Biochemist: A lysine near the end of a target helix offers the binder both its charge and its backbone. That target is the AcrEF/EnvCD operon repressor, a TetR-family regulator from Enterobacterales, and we start from a 69-residue minibinder.

Target: MWLQQPSLRELIQEHLTAGLEHDPFQQLREKLIVGLQYIAKIPRQQALLKILYHKCEFNDEDAGRGVIREKMGFNPQTLREVLQACQQQGCVANNLDLDVVMIIINGAFSGIVQNWLMNMAGYDLYKQAPALVDNVLRMFMPDENITKLIHQNE

Starting binder: DSPRAQELLRRLGAAQDRLIAVYAALSSEEDRREIARLFREIISLVDQLAEEFKGTGIEANEIFILPNQ

Here is the predicted structure of the unmutated complex.
């Protein structure tokens, strides 16, 4: 029997139906936060990810592990389109090389997940997910936009 | 969701569950060969599911995580 557990896609769709569809930066932000929170709460997925990140000697399983790790990354065409929409929105700086941005995003979130899986008692990934995502995405925001949007209500 | 996609998701979940079980008891070269076979099977299933979900916005990384069963 198929259990009706919320998927990452279903959680993202719930936020999209709440009116976020016209804010590509907030949609990206929510997708990343929900992704980390899903990983933080589902032990089966944690076990799968630990297997993928386990260090092993060179052998046949390393080749398959590498291919799966690539599939765990963000789809480059999809991510580029989202980032381009964020540039048009004014939330991602227009002068950035999006290939570099995508490398940083993939590396940062892979590293966050790997680091947490190695030290799950060390911090609460579920609670820290918004702060982690916001600090990663801040790297790509325009200076003017950061000043006006993030700090104007202090 | 099509009946084909549902069967592929079931097979993916079963392969993932088997992978967890074999890896937890990993003790032999036969176990390592089984892990390698399971990786290849999972890759094939994710590829087939990505094709089944083409145009829906569901991506390969979501497919790997979606089957919780």
């Amino acid at each position: 029997m198929w259990l009706q557990q919320p998927s990452l896609r279903e959680l993202i769709q719930e936020h999209l139906t709440a009116g976020l569809e016209h804010d590509p930066f907030q949609q990206l932000r929510e997708k990343l936060i929900v992704g980390l929170q899903y990983i933080a709460k589902i032990p089966r997925q944690q076990a799968l990810l630990k297997i993928l990140y386990h260090k092993c000697e060179f052998n046949d399983e390393d080749a398959g592990r590498g291919v799966i790790r690539e599939k765990m990354g963000f789809n480059p065409q999809t991510l580029r389109e989202v980032l381009q929409a964020c540039q048009q929105q004014g939330c991602v700086a227009n002068n950035l090389d999006l290939d570099v941005v995508m490398i940083i995003i993939n590396g940062a979130f892979s590293g966050i997940v790997q680091n947490w899986l190695m030290n799950m008692a060390g911090y609460d990934l579920y609670k820290q997910a918004p702060a982690l995502v916001d600090n990663v995405l801040r790297m790509f925001m325009p200076d003017e936009n950061i000043t006006k949007l993030i700090h104007q209500n202090e | 969701d099509s009946p084909r996609a549902q069967e592929l998701l079931r097979r993916l979940g079963a392969a993932q569950d088997r992978l967890i079980a074999v890896y937890a008891a990993l003790s032999s070269e036969e176990d390592r060969r089984e892990i390698a076979r399971l990786f290849r099977e999972i890759i094939s299933l994710v590829d087939q599911l990505a094709e089944e979900f083409k145009g829906t916005g569901i991506e390969a990384n979501e497919i790997f995580i979606l089957p919780n069963q």

Structural biologist: The structures and the changes in binding are all predictions, not measurements. Each round's swaps are made on the parent, the best binder so far.

Biochemist: Are tyrosine in place of Phe39 and aspartate in place of Ala60 likely to strengthen binding?

Structural biologist: No, they probably weaken it greatly. The phenylalanine on the binder's second helix nestles among target Ile51, Glu61, Gly64, Arg65 and Ile68. Tyrosine hydrogen-bonds to the Ile51 backbone but leaves Glu61, Gly64 and Arg65. Although the aspartate pairs with target Lys31, the binder shifts.

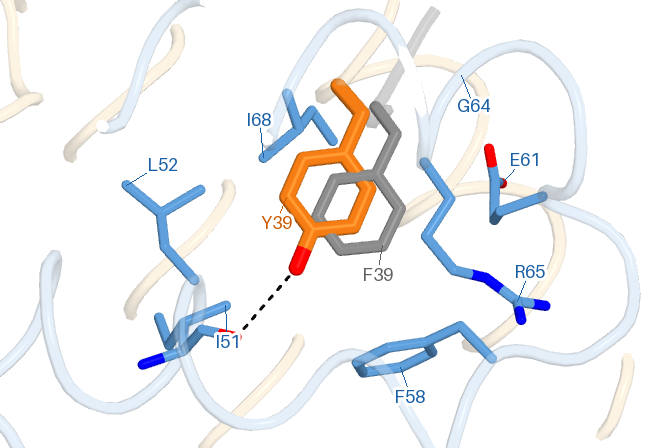
Tyrosine in place of Phe39 near target Ile51 and Ile68, with the old side chain gray, the new orange and target residues blue. Here and below, any dashes link polar atoms that lie close in one sampled model; the discussion ignores those that don't recur across predictions.

Biochemist: Do aspartate in place of Glu62 and phenylalanine in place of Ile65 strengthen binding?

Structural biologist: Yes, in the prediction. On the third helix, the shorter acid forms a salt bridge with target Lys31, which glutamate only grazed. Position 65 trades target Met72 for packing against Gln45 and Leu49, and its backbone bond moves from Gln45 to Tyr38. Both swaps carry forward.

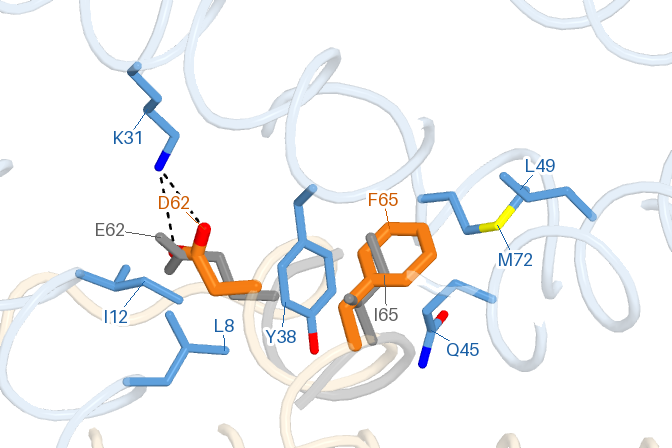
Aspartate in place of Glu62 and phenylalanine in place of Ile65, near target Lys31, Tyr38 and Gln45.

Biochemist: Tighter, looser or the same with glutamate in place of Ala50, tyrosine in place of Phe53 and isoleucine in place of Pro67?

Structural biologist: Predicted tighter, so this becomes the parent. Alanine made no lasting contact, whereas glutamate joins binder Asp47 in pairing with target Lys71. That charge match may help, but the other swaps, despite little contact, could contribute too.

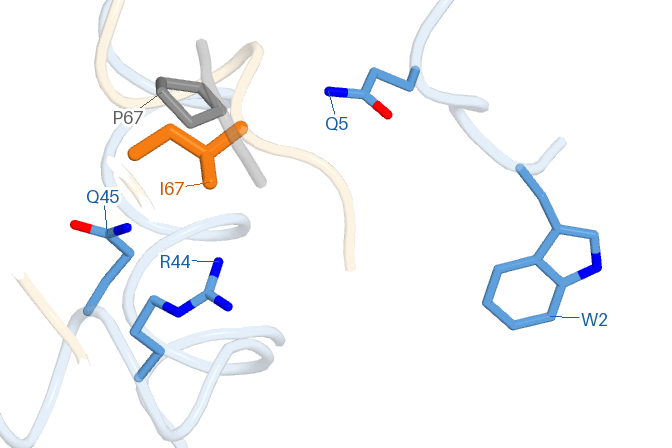
Isoleucine in place of Pro67, near target Arg44 and Gln45.

Biochemist: What is your estimate for methionine in place of Tyr23 and leucine in place of Ile67?

Structural biologist: They weaken binding, by this estimate. Methionine, on the first helix, keeps target Ile51 but loses tyrosine's packing and hydrogen bond with His54. Leucine gains a backbone bond to target Arg44, while binder Phe39 leaves target Ile51. Neither swap can be singled out.

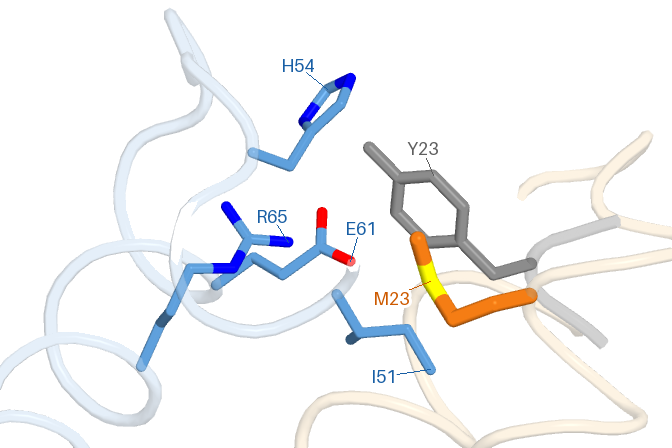
Methionine in place of Tyr23, near target Ile51 and His54.

Biochemist: Are proline in place of Ile35 and asparagine in place of Asp62 an upgrade?

Structural biologist: No, a large predicted downgrade. The neutral amide loses the salt bridge to target Lys31 and packing on Ile12, and the binder moves. The isoleucine had little contact to lose, but proline may disturb the second helix.

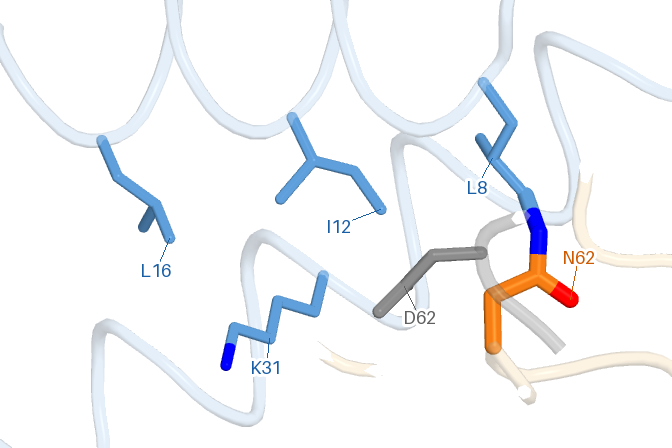
Asparagine in place of Asp62, near target Ile12 and Lys31.

Biochemist: What happens with arginine in place of Tyr53 and serine in place of Phe65?

Structural biologist: Predicted binding decreases sharply. Arginine brings positive charge near target Arg9, possibly repelling it. The binder repositions, and serine bonds to the backbones of target Lys71 and Gly73, whereas phenylalanine lay against Leu8 and Tyr38.

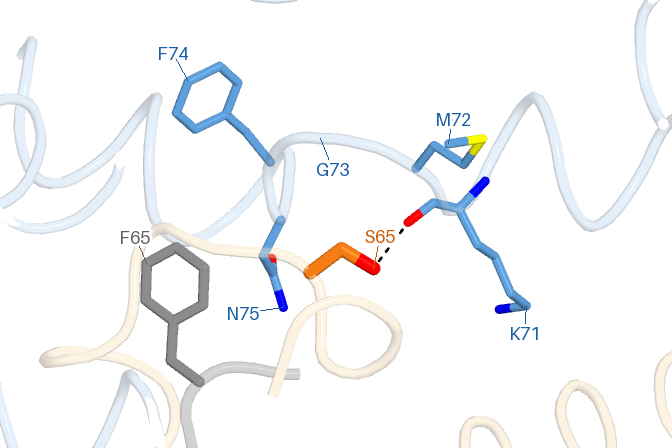
Serine in place of Phe65, with the old binder laid onto the new pose, near target Lys71, Gly73 and Phe74.

Biochemist: Are serine in place of Asp17, arginine in place of Tyr53 and isoleucine in place of Leu66 likely to help?

Structural biologist: No, they probably weaken binding. Serine reduces a salt bridge with target Arg44 to a hydrogen bond. Arginine again approaches target Arg9, isoleucine loses leucine's packing on that residue, and the pose changes.

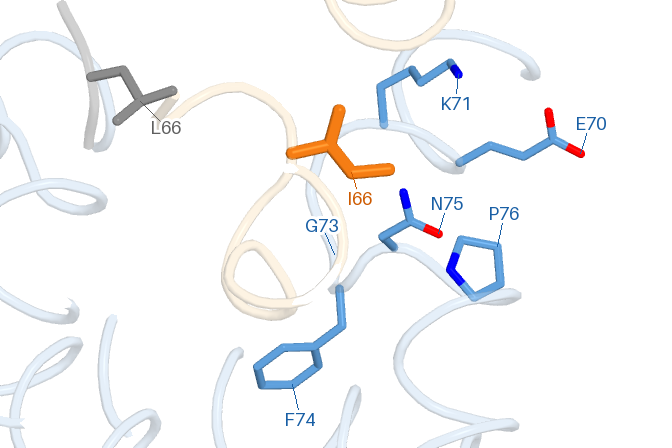
Isoleucine in place of Leu66, with the old binder laid onto the new pose, near target Lys71 and Phe74.

Biochemist: Do leucine in place of Ile20, arginine in place of Ile35 and aspartate in place of Tyr53 strengthen binding?

Structural biologist: No, modelled binding gets much weaker. Leucine exchanges target Arg44 and Ile51 for Trp2 and Leu48, and arginine finds no steady partner. Aspartate pairs with target Arg9, yet the binder shifts, its Leu19 leaving target Ile51 and its Tyr23 leaving target His54. A new salt bridge is no guarantee.

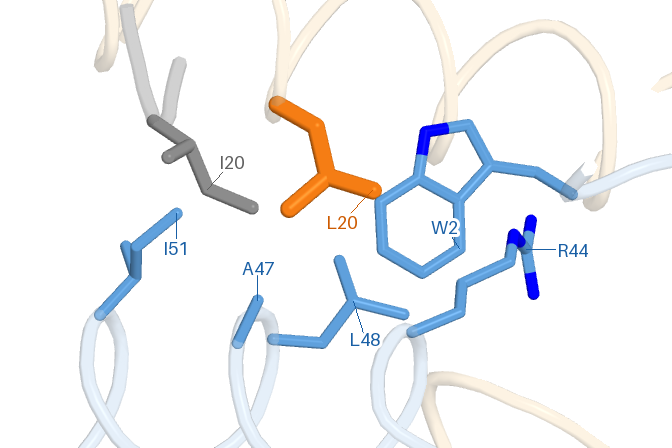
Leucine in place of Ile20, near target Trp2, Ala47, Leu48 and Ile51.

Biochemist: Your verdict on isoleucine in place of Gln16 and serine in place of Ala60?

Structural biologist: Tighter, as computed, and both carry forward. Isoleucine gives up a hydrogen bond to target Gln45 but still packs against Arg44 and Leu48, which may suit a nonpolar side chain. Serine keeps alanine's contact with target Lys71 and adds a hydrogen bond to its backbone.

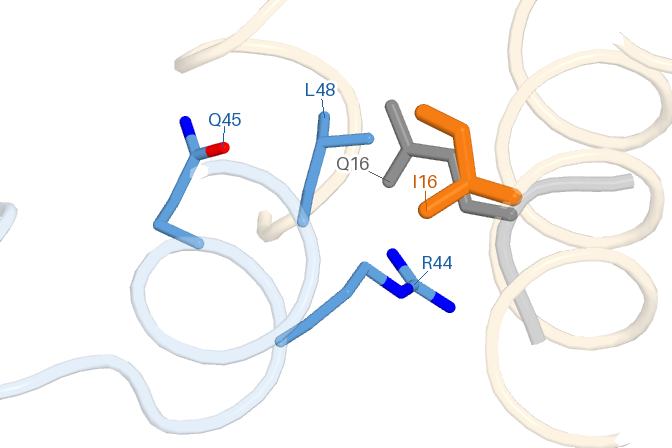
Isoleucine in place of Gln16, near target Arg44, Gln45 and Leu48.

Biochemist: How would you estimate tyrosine in place of Val46, glutamine in place of Ser60 and arginine in place of Asn68?

Structural biologist: They weaken binding, by this estimate. Tyrosine touches target Lys71 as valine did, and glutamine bonds to the backbone of target Glu70 instead of Lys71. Arginine loses asparagine's hold on target Tyr38 and Ile42, retaining only a backbone bond to Arg44.

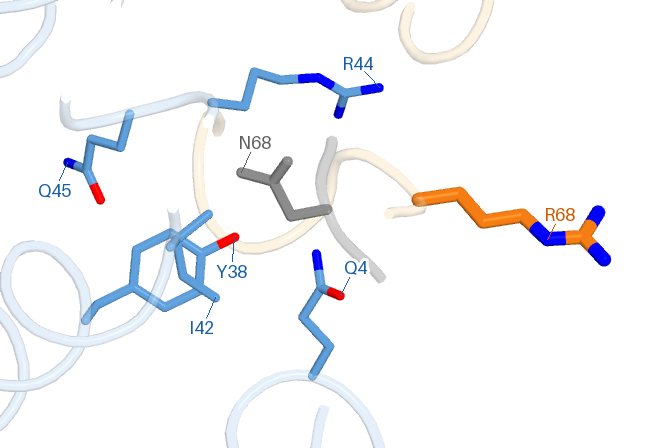
Arginine in place of Asn68, near target Tyr38, Ile42 and Arg44.

Biochemist: Are asparagine in place of Ala36, proline in place of Ser60 and arginine in place of Asn61 an upgrade?

Structural biologist: No, more of a predicted sidegrade, so the parent stays. Position 36 remains peripheral, and proline loses serine's hydrogen bond. Arginine drops the bonds to target Lys31 and Gly73 but reaches Phe74 and keeps the backbone pairing with Lys71.

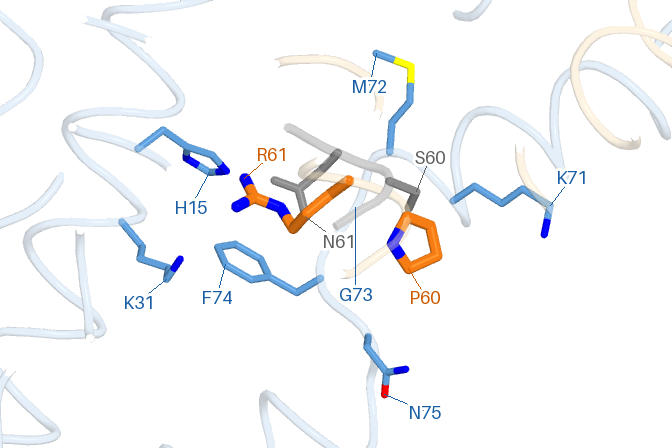
Proline in place of Ser60 and arginine in place of Asn61, near target Lys71, Met72 and Phe74.

Biochemist: Suppose I introduce asparagine in place of Asp17, phenylalanine in place of Leu19 and tryptophan in place of Phe39?

Structural biologist: Expected binding decreases greatly, and the complex cannot be modelled reliably. I can only speculate that the charge facing target Arg44 is missed, or that the larger rings crowd target Ile51 and Ile68.

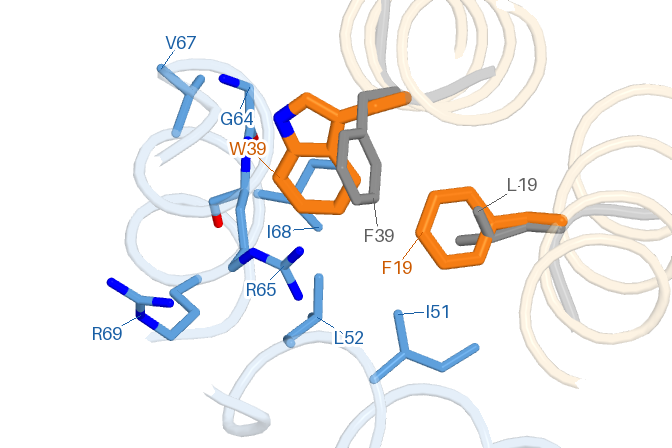
Phenylalanine in place of Leu19 and tryptophan in place of Phe39, laid onto the parent's pose near target Ile51 and Ile68.

Biochemist: Are alanine in place of Asn61 and alanine in place of Phe65 likely to strengthen binding?

Structural biologist: No, probably neutral. Side-chain contacts thin out, but position 61 keeps its backbone bond to target Lys71, and position 65 keeps its own to target Tyr38, still touching Leu8. So losing the ring seems insufficient to explain the earlier round with serine at 65.

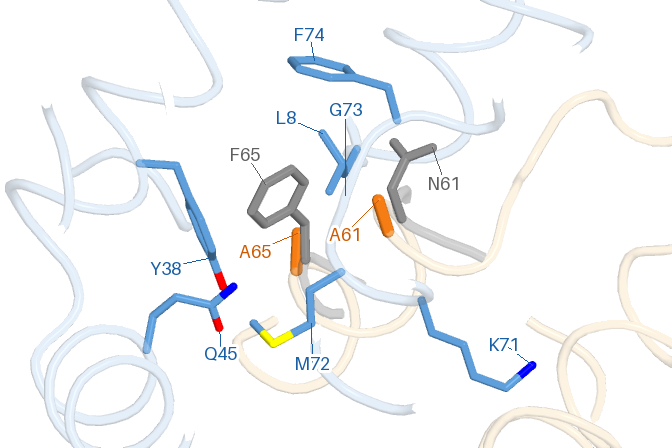
Alanine in place of both Asn61 and Phe65, near target Leu8, Tyr38 and Lys71.

Biochemist: Do leucine in place of Tyr53 and phenylalanine in place of Asn68 strengthen binding?

Structural biologist: No, predicted binding gets weaker. Position 53 hardly meets the target either way. Phenylalanine lies against target Arg44, Gln45 and Leu48, but loses asparagine's hydrogen bonds to Tyr38 and Arg44, plausibly a poor trade.

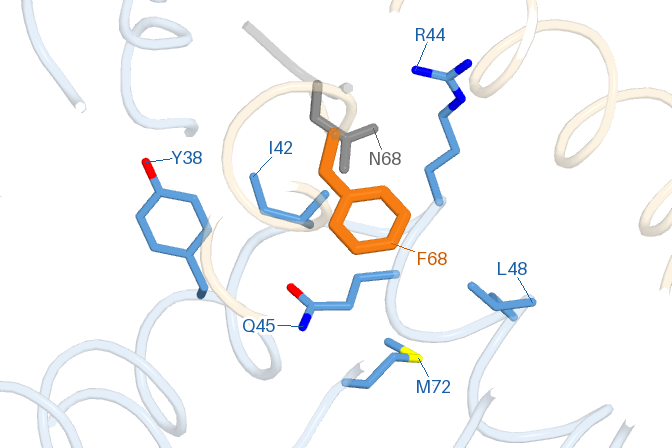
Phenylalanine in place of Asn68, near target Tyr38, Arg44 and Leu48.

Biochemist: Your verdict on valine in place of Ile20, histidine in place of Phe64 and alanine in place of Asn68?

Structural biologist: Much looser, in the model. Valine retains target Ala47 and Ile51. The phenylalanine spans target Leu48, Ile68, Lys71 and Met72, while the smaller, more polar histidine keeps only Met72. Alanine also forfeits the bonds to target Tyr38 and Arg44, so the cost may be shared.

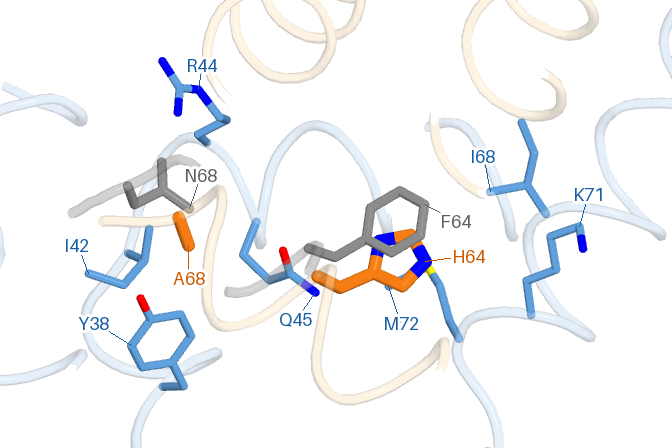
Histidine in place of Phe64 and alanine in place of Asn68, near target Tyr38, Ile68 and Met72.

Biochemist: What is your estimate for asparagine in place of Tyr23 and tyrosine in place of Phe65?

Structural biologist: They preserve binding, by this estimate. The new tyrosine packs against target Ile12 and Tyr38 and keeps the backbone bond. Asparagine holds target Ile51 but loses His54, just as methionine did, so that loss alone does not explain the methionine round.

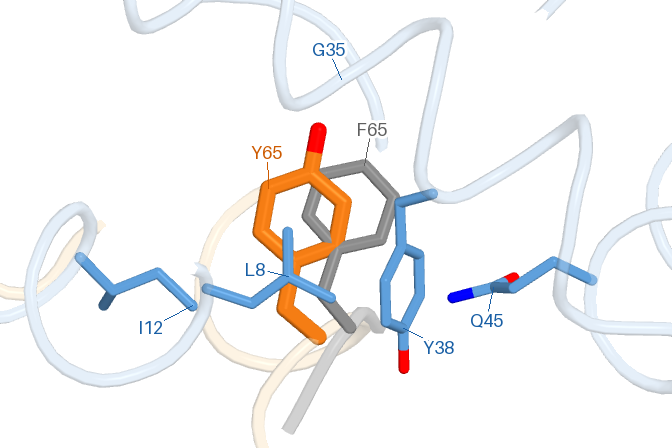
Tyrosine in place of Phe65, near target Leu8, Ile12 and Tyr38.

Biochemist: Are methionine in place of Phe39 and isoleucine in place of Phe65 an upgrade?

Structural biologist: No, a computed sidegrade. Flexible, nonpolar methionine covers target Gly64, Arg65 and Ile68 much as the ring did. Isoleucine meets target Ile12, His15 and Tyr38, its backbone bond intact. Its return here hints that Asp62 mattered more in round two, though the surroundings have changed.

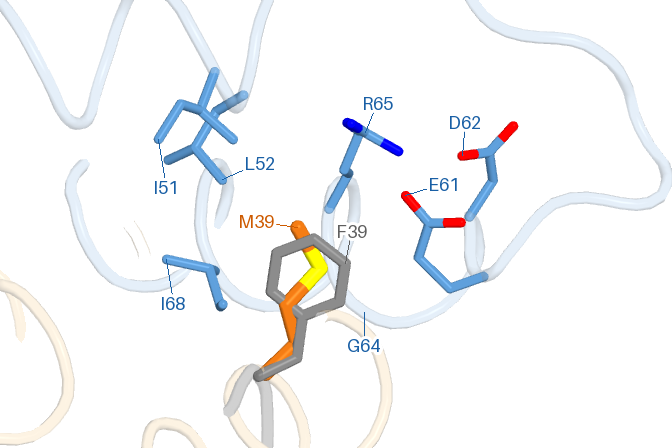
Methionine in place of Phe39, near target Gly64, Arg65 and Ile68.

Biochemist: What happens with arginine in place of Ile43 and leucine in place of Phe64?

Structural biologist: Predicted binding decreases. Arginine keeps target Val67 but leaves Gly64 and Ile68. Leucine, like histidine, retains only target Met72, suggesting that nonpolar character alone may not replace the ring's reach.

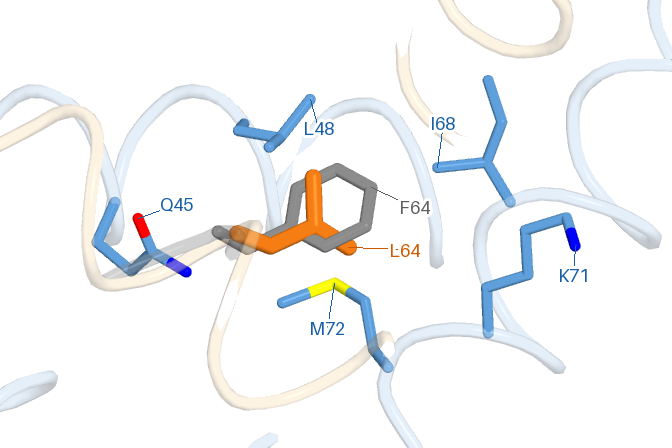
Leucine in place of Phe64, near target Leu48, Ile68 and Met72.

Biochemist: Which design comes out best?

Structural biologist: The parent from round nine, with a confidently modelled interface and far stronger predicted binding than the start. Its new residues are Ile16, Glu50, Tyr53, Ser60, Asp62, Phe65 and Ile67.

Final binder: DSPRAQELLRRLGAAIDRLIAVYAALSSEEDRREIARLFREIISLVDQLEEEYKGTGIESNDIFFLINQ

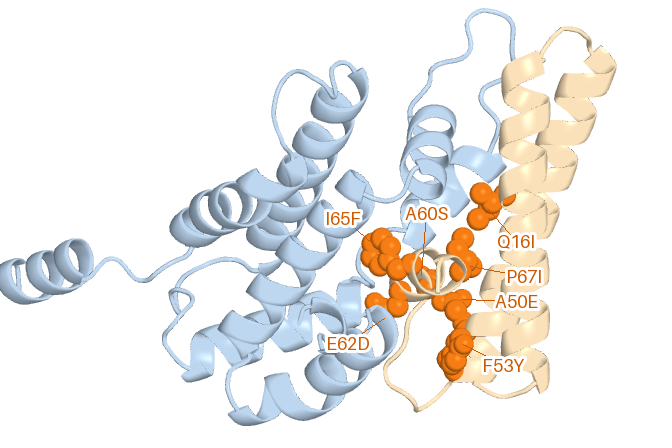
The final complex, with the target pale blue, the binder pale orange and side chains that differ from the start as orange spheres.

Biochemist: So what does this target want?

Structural biologist: The predictions favor a nonpolar core: binder Ile16, Leu19 and Ile20 over target Ala47, Leu48 and Ile51, phenylalanine or methionine at 39 and Ile43 against target Gly64 and Ile68, and Phe64 spanning target Leu48 to Met72.

Around it, they favor acids facing the target's positive charges: Asp17 for Arg44, Asp47 and Glu50 for Lys71, and Asp62 for Lys31. Binder Asn68 supplies hydrogen bonds to target Tyr38 and Arg44. Binder positions 61 and 65 tolerate several side chains, apparently provided their backbone bonds to target Lys71 and Tyr38 survive.

They disfavor larger rings at binder position 39, smaller residues at 64, charge at 53, and removing the acid at 17 or 62 or the asparagine at 68. Since every swap comes with others, these remain inferences from combinations.